The target is a DUF1491 domain-containing protein from Hyphomicrobiales. The site is a stretch of beta sheet, together with the loops and helices along its edges.

Target sequence: MVRLTSDFWVSALIRKVEGAGGFAYLARRGAGEAGAIFVRVSGCSGRSDLYAPAPQASYDDEADGERRFQRILHEADDLAIGERMEREIRFDPDLWLVELENIGATAEFLALAPEN

Starting binder, a 72-residue helical miniprotein: GEAERLARRAEDIYNLLDPYFRRLFLRALRHILKQYFGGNGEPPPDPEALEEFYRDLSEMLDQFERHIRRQQ

A model of the two together, with the target as the first chain:
């Protein structure tokens, strides 16, 4: 099995969200092969959760293709998300940011690491 | 040129969006502009970066346009 590049994985996520009736867009393009992927998830509350790559995702054989995410901000406003992403981009300019709206259960779209 | 065509397309899409999605559109545009033009608005220094900007902007516009078509 060929591992998914970050570019392909992001494109697939956007298509999956759109196919389920949600909205998704690419807010920042990163490195196509292996750039870290961050995901902002917003709902009707106007608040957002921010997801970063989970540490275990970097241990997995690339052939498995699974990317796992951990929530690093919970119910944050736009300012908090923006400030956090500016810090992450300064640390790693190769990261991707995808923003999702109205997706219902996040676990249907992202493989989530256990909280805590 | 391509810049003018993309600017007109962006304006047309923006004018078709409801107020909530207009805010999302401006946020998305701000991200792309910041990535390629920095905080001072200067154009990218090389032709490849400019082409990447046009590609990313066009893809963003495609995403919002698909949303508009589903609303109709």
């Amino acid at each position: 099995m060929v591992r998914l590049t970050s570019d392909f994985w992001v494109s697939a996520l956007i298509r999956k969200v759109e196919g389920a009736g949600g909205f998704a867009y690419l807010a920042r393009r990163g490195a196509g092969e292996a750039g870290a992927i961050f995901v902002r998830v917003s709902g009707c509350s106007g608040r957002s959760d921010l997801y970063a790559p989970a540490p275990q995702a970097s241990y997995d054989d690339e052939a498995d293709g699974e990317r796992r995410f951990q929530r690093i901000l919970h119910e944050a406003d736009d300012l908090a998300i923006g400030e956090r992403m500016e810090r992450e981009i300064r640390f790693d300019p190769d990261l991707w940011l995808v923003e999702l709206e109205n997706i219902g259960a996040t676990a249907e779209f992202l493989a989530l690491a256990p909280e805590n | 040129g391509e810049a003018e065509r993309l600017a007109r397309r962006a304006e047309d899409i923006y004018n078709l969006l409801d107020p909530y999605f207009r805010r999302l559109f401006l946020r998305a545009l701000r991200h792309i502009l910041k990535q390629y033009f920095g905080g001072n608005g200067e154009p990218p220094p090389d032709p490849e970066a400019l082409e990447e900007f046009y590609r990313d902007l066009s893809e963003m516009l495609d995403q919002f346009e698909r949303h508009i078509r589903r609303q109709q």

The target's strands present F23, Y25, A27, R40, E99 and E101, with R29 in a loop and E18, D78 and E86 on helices. The binder faces them with helices 2 and 3. All structures and binding effects here come from evaluating computer models, and none are measured. Each round makes replacements in the template, meaning the best binder so far, and is judged against it.

Round 1 tries L to Y at position 24 and R to N at position 70. The predicted effect on binding is a large reduction. In the template, binder L24 rests against target F23 and E101, while binder R70 hydrogen bonds to the backbone of target E18 and G22. The variant cannot be placed reliably, so crowding by the larger tyrosine is only a guess.

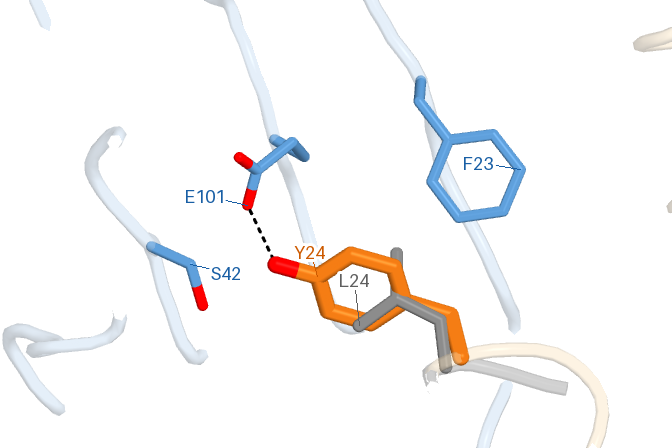
L to Y at position 24 near target F23, S42 and E101, with the old side chain gray, the new one orange and target residues blue. These views use one predicted model apiece and draw its polar contacts as dashes; the text counts only contacts that most of the models share.

Round 2, D to A at position 56 and R to K at position 66, behaves in the model as a weaker binder. Lysine keeps the salt bridge to target E18, but alanine gives up the one to target R29, which makes position 56 the likelier cause. Binder Q63 also switches its hydrogen bond from target L26 to E18.

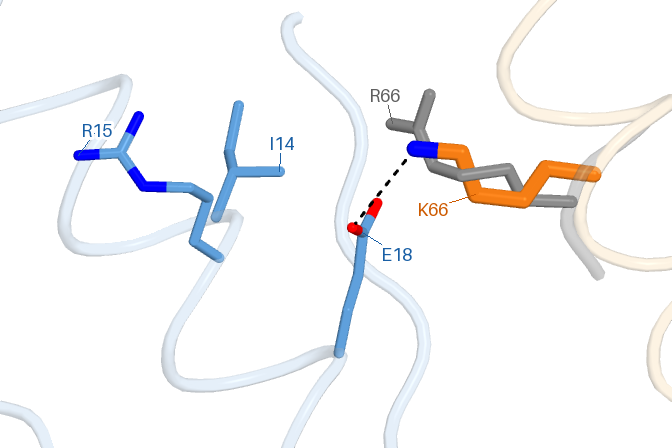
R to K at position 66, with target I14, R15 and E18.

Round 3 combines Y to F at position 20, L to I at position 24, I to M at position 32 and K to Q at position 34. Binding is predicted to be far looser, and no dependable pose emerges. Phenylalanine lacks the hydroxyl that lets binder Y20 hydrogen bond to target E101, and glutamine lacks the charge that pairs binder K34 with target E86. Either loss could matter.

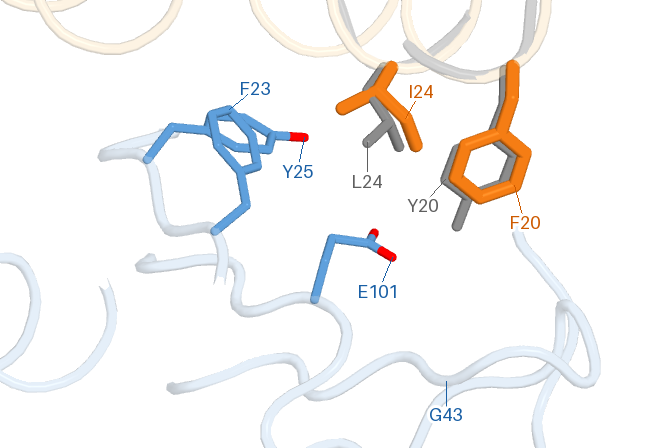
Y to F at position 20 and L to I at position 24, laid onto the template's pose beside target F23, Y25, G43 and E101.

Round 4 brings P to A at position 45 and Q to A at position 63. The prediction is that this greatly enhances binding, and it becomes the template. Position 45 is a loop residue with no lasting target contact either way. Binder Q63 lay against target Y25 and hydrogen bonded to the L26 backbone, whereas alanine only grazes that patch, and binder R66 now leans on target E18. A small side chain may let helix 3 seat better, though the two replacements are not tested apart.

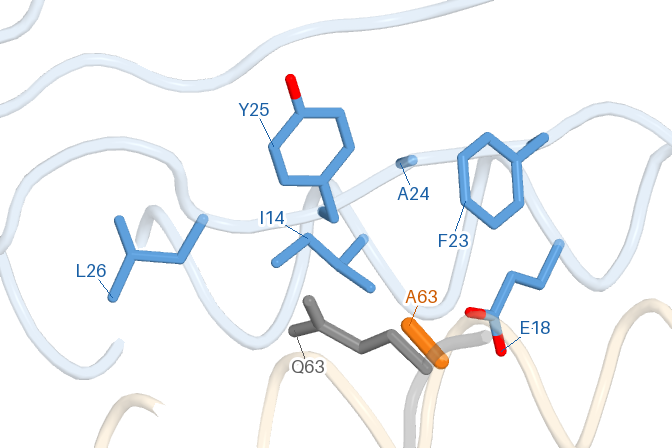
Q to A at position 63, with target E18, F23, A24, Y25 and L26.

Round 5 makes Y to R at position 20, R to Y at position 27 and R to Y at position 55. The computed effect is a large reduction in binding, with no trustworthy placement. Binder R27 had salt bridges to target D78 and E99, which tyrosine cannot make. Binder Y20's hydrogen bonds to target G43 and E101 are also at stake.

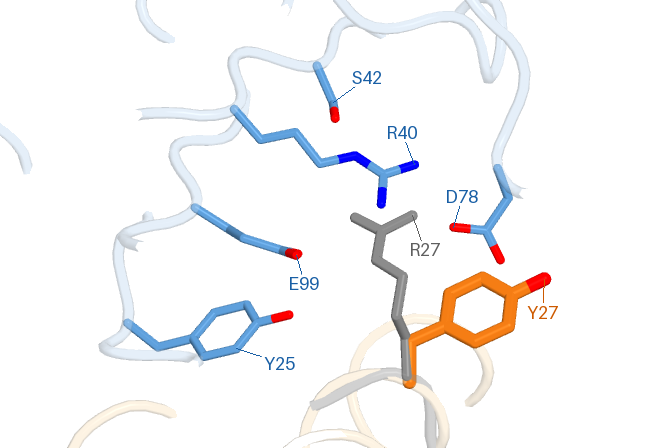
R to Y at position 27, laid onto the template's pose among target Y25, R40, D78 and E99.

Round 6, with Q to W at position 35, R to D at position 55 and D to E at position 56, models as a badly compromised binder. Tryptophan touches target R28 and I89 but loses glutamine's hydrogen bond to the R29 backbone. Binder D55 leaves the target, and binder E56 trades the R29 salt bridge for backbone hydrogen bonds. The new contacts apparently do not repay the old ones.

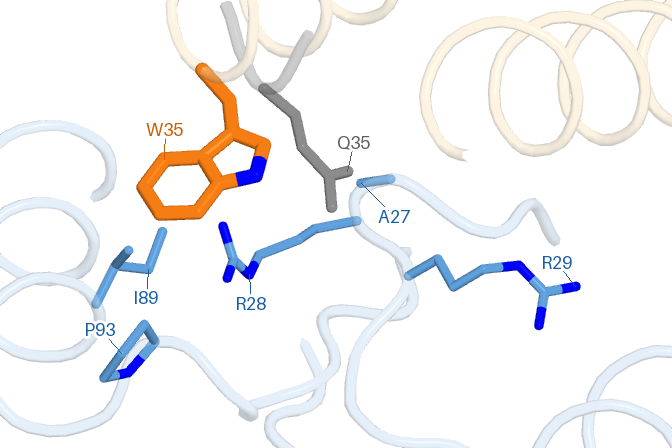
Q to W at position 35, with target R28, R29 and I89.

Round 7 tests R to T at position 27 and Q to N at position 35, and the variant is expected to bind more loosely. Threonine, short and neutral, only brushes target Y25 and loses the salt bridges to D78 and E99. Asparagine bonds to the backbone of target A27 instead of R29, and binder H31 loses its contact with that alanine.

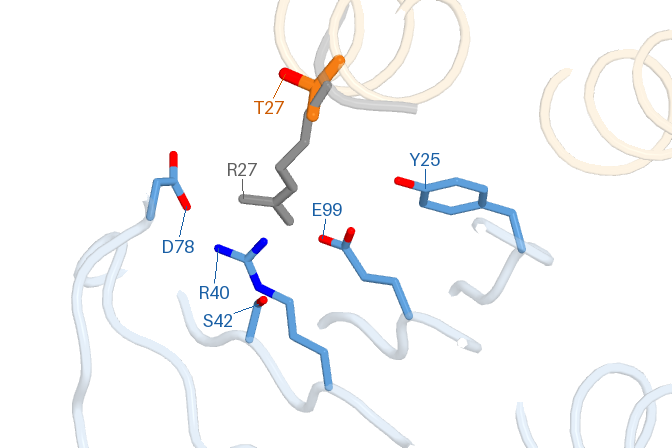
R to T at position 27, with target Y25, R40, D78 and E99.

Round 8 has F to M at position 21, A to K at position 28, H to V at position 31 and K to H at position 34. The model says this reduces binding. Methionine still meets target F23, and the new lysine pairs with target E99 and E101, though close to the positive R40. However, the pose shifts, binder positions 27 and 31 lose their bonds to target E99, and position 34 lets go of target E86. The lysine may simply displace existing partners.

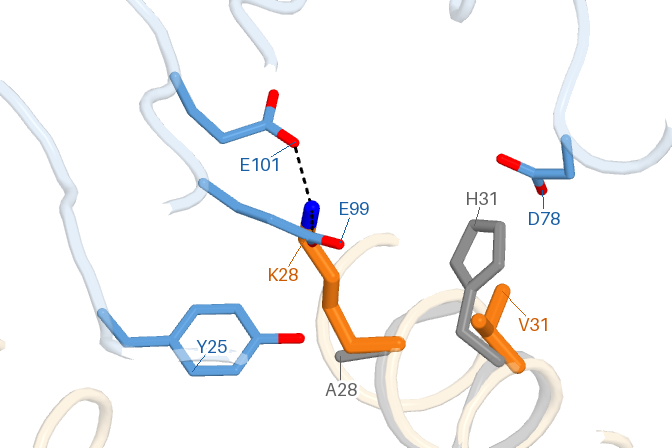
A to K at position 28 and H to V at position 31, with the old binder laid onto the new pose by target Y25, D78, E99 and E101.

Round 9 introduces Q to E at position 35 and A to W at position 63. The predicted effect is a steep drop in binding. Glutamate loses hold of target R28 and R29. The binder shifts, and tryptophan ends up against target L79, G82 and E83, away from alanine's patch, suggesting that the original spot has no room for it.

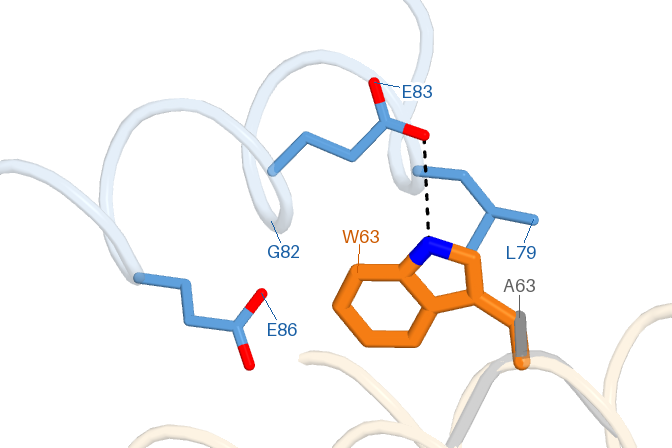
A to W at position 63, with the old binder laid onto the new pose near target L79, G82 and E83.

Round 10, L to V at position 24, R to G at position 30 and E to M at position 52, models as an improved binder and becomes the template. Valine sits more lightly on target F23 and E101 than leucine did, and glycine gives up only a faint touch on target D78. Methionine lies against target R29, where glutamate had no stable contact. That added packing is a plausible source of the gain, but it is not isolated.

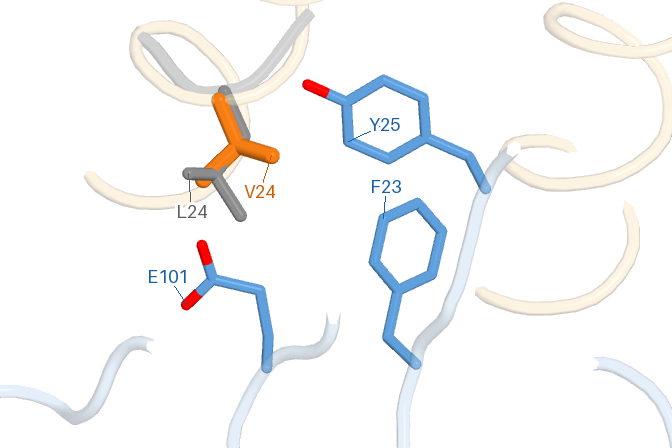
L to V at position 24, with target F23, Y25 and E101.

Round 11 uses F to Y at position 21, R to F at position 55, A to N at position 63 and F to T at position 64. The computed result is much looser binding. Tyrosine adds a hydrogen bond to target N102, but threonine retains little of binder F64's contact with target F23, and asparagine finds no hydrogen bond partner on the target. Binder F55 hardly reaches target R29, which also loses its salt bridge to binder E59. Thinner cover over target F23 may be part of the cost.

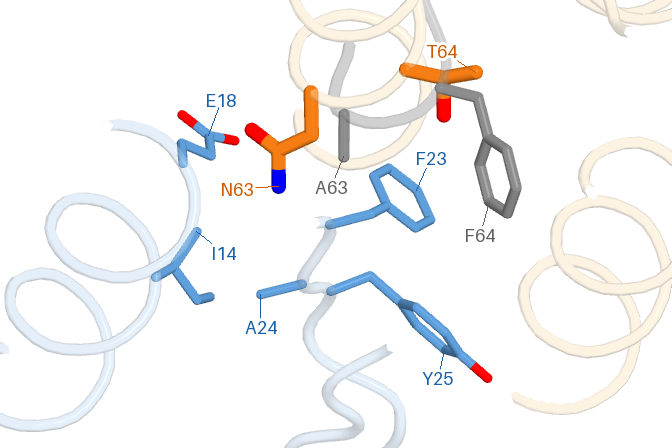
A to N at position 63 and F to T at position 64, with target E18, F23, A24 and Y25.

Round 12 takes F to L at position 37 and R to A at position 69. The prediction is essentially no change in binding, and the template stays. Neither position holds a contact with the target, before or after.

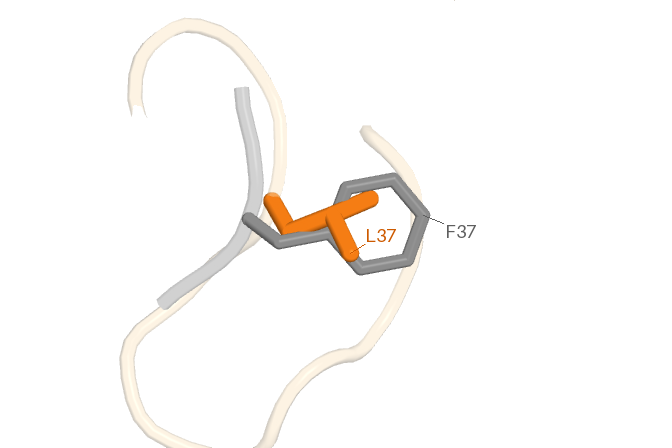
F to L at position 37, with no target residue near enough to draw.

Round 13 applies A to E at position 28, K to L at position 34 and Q to N at position 35. The modelled effect is a large reduction in binding, without a reliable pose. Binder A28 sat against target Y25, and a glutamate there would bring bulk and negative charge near target E99. Leucine, meanwhile, cannot form the salt bridge to target E86.

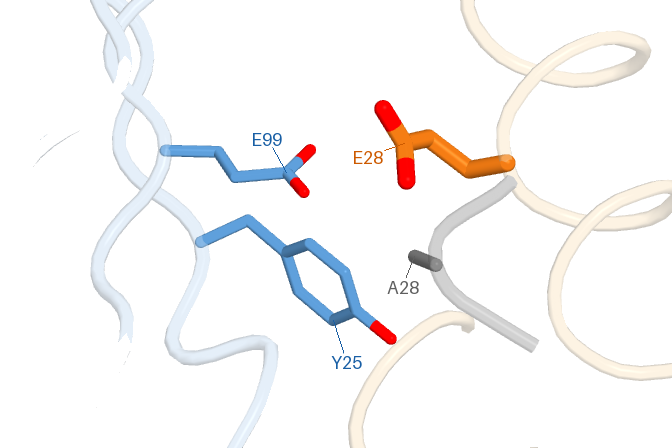
A to E at position 28, with target Y25 and E99.

Round 14, with Y to R at position 20, F to L at position 21 and R to H at position 66, is predicted to be a far weaker binder. Arginine pairs with target E101 but lacks tyrosine's hydrogen bond to the G43 backbone and its packing against C44 and E101. Leucine comes away from target F23, and histidine scarcely meets target E18. The new charge pair seems a poor exchange.

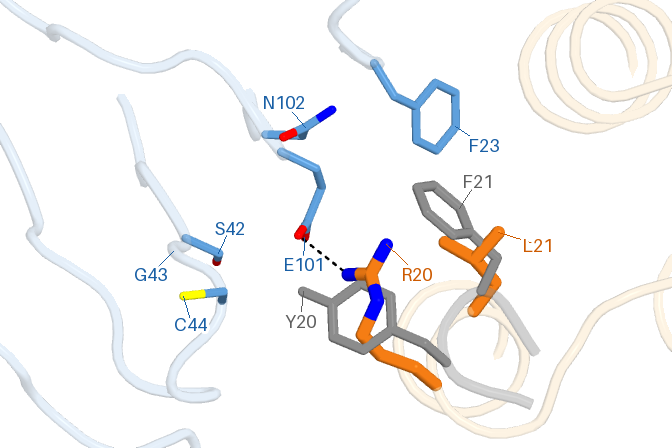
Y to R at position 20 and F to L at position 21, with target F23, G43, C44 and E101.

Round 15 pairs A to V at position 28 with Q to H at position 35, and binding is expected to be much looser. Valine still contacts target Y25, but histidine only skims target R28 and drops the R29 backbone bond. Binder R27 loses target D78 and binder Y20 loses packing on target E101, so the extra bulk may be nudging helix 2 out of place.

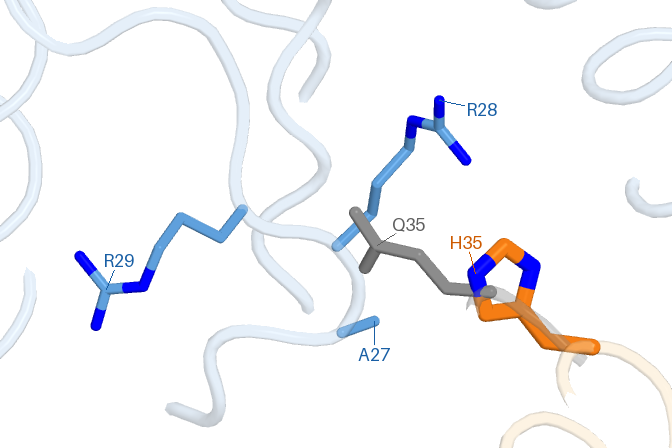
Q to H at position 35, with target A27, R28 and R29.

Round 16 makes E to D at position 59, F to K at position 64 and R to Q at position 66. In the model this sharply reduces binding. The shorter aspartate misses target R29, and glutamine releases target E18. Lysine takes over the E18 salt bridge and still touches target F23, but without an aromatic ring. Binder H31 and R70 also lose hydrogen bonds, to target E99 and G22.

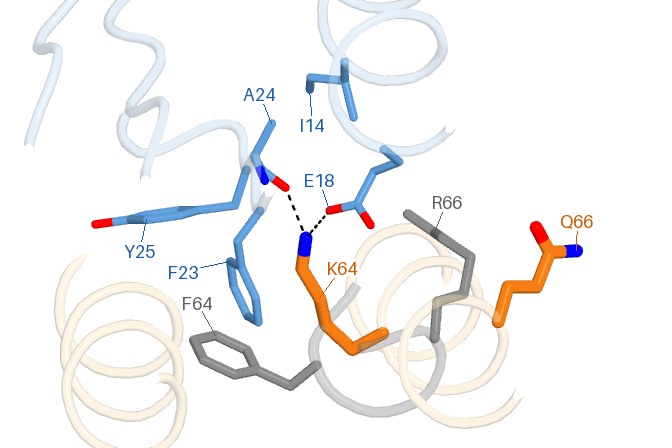
F to K at position 64 and R to Q at position 66, with target E18, F23, A24 and Y25.

Round 17 combines D to E at position 12, R to K at position 23, E to M at position 59 and M to V at position 60. The predicted effect on binding is an improvement, and the variant becomes the template. Binder positions 12 and 23 make no lasting target contact. Methionine swaps the salt bridge to target R29 for light contact with L26 and R29, and valine newly brushes target Y25 and L26. These contacts do not clearly explain the gain, but they suggest the bridge from position 59 is dispensable.

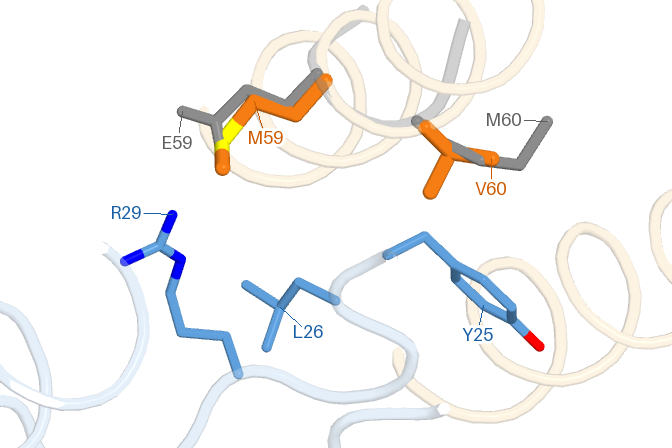
E to M at position 59 and M to V at position 60, with target Y25, L26 and R29.

The best design overall carries the replacements from rounds 4, 10 and 17. It is predicted to bind far better than the start, with a confidently modelled interface.

Final binder: GEAERLARRAEEIYNLLDPYFRKVFLRALGHILKQYFGGNGEPPADPEALEMFYRDLSMVLDAFERHIRRQQ

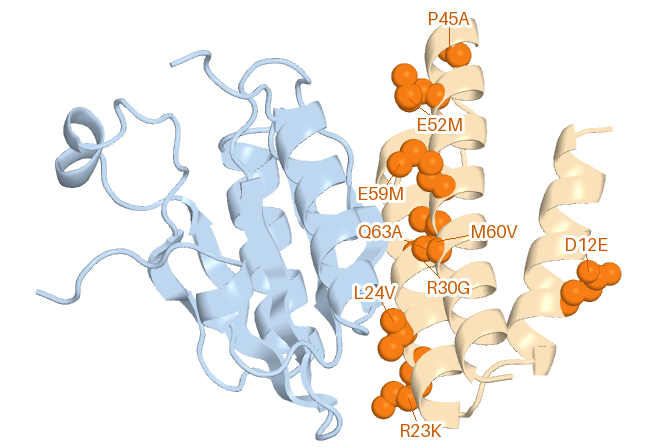
The final complex, with the target pale blue, the binder pale orange and the side chains that differ from the start as orange spheres.

So what does this target want? Since replacements always came in groups, the advice for each position is an inference. The predictions favor aromatic cover over target F23 and Y25, supplied by binder F21, F64 and H67, with alanine at binder positions 28 and 63 where space seems tight. Valine is accommodated at binder position 24.

Around that center, they favor precisely placed polar groups. Binder Y20 hydrogen bonds to target G43 and E101, binder R27 reaches target D78, E99 and E101 despite the nearby R40, and binder H31 bonds to target E99. At the edges, binder K34 pairs with target E86, while binder R66 and R70 hold target E18. Target R29 is best served in these models by binder Q35 on its backbone and binder D56 on its charge, with methionines at binder positions 52 and 59 alongside.

The predictions argue against enlarging binder positions 28 or 63, replacing binder Q35 even with a close relative, removing the rings at binder positions 20, 21 or 64, and trading binder R27 for a neutral residue. Above all, they discourage gaining a new salt bridge or hydrogen bond at the expense of contacts that already fit.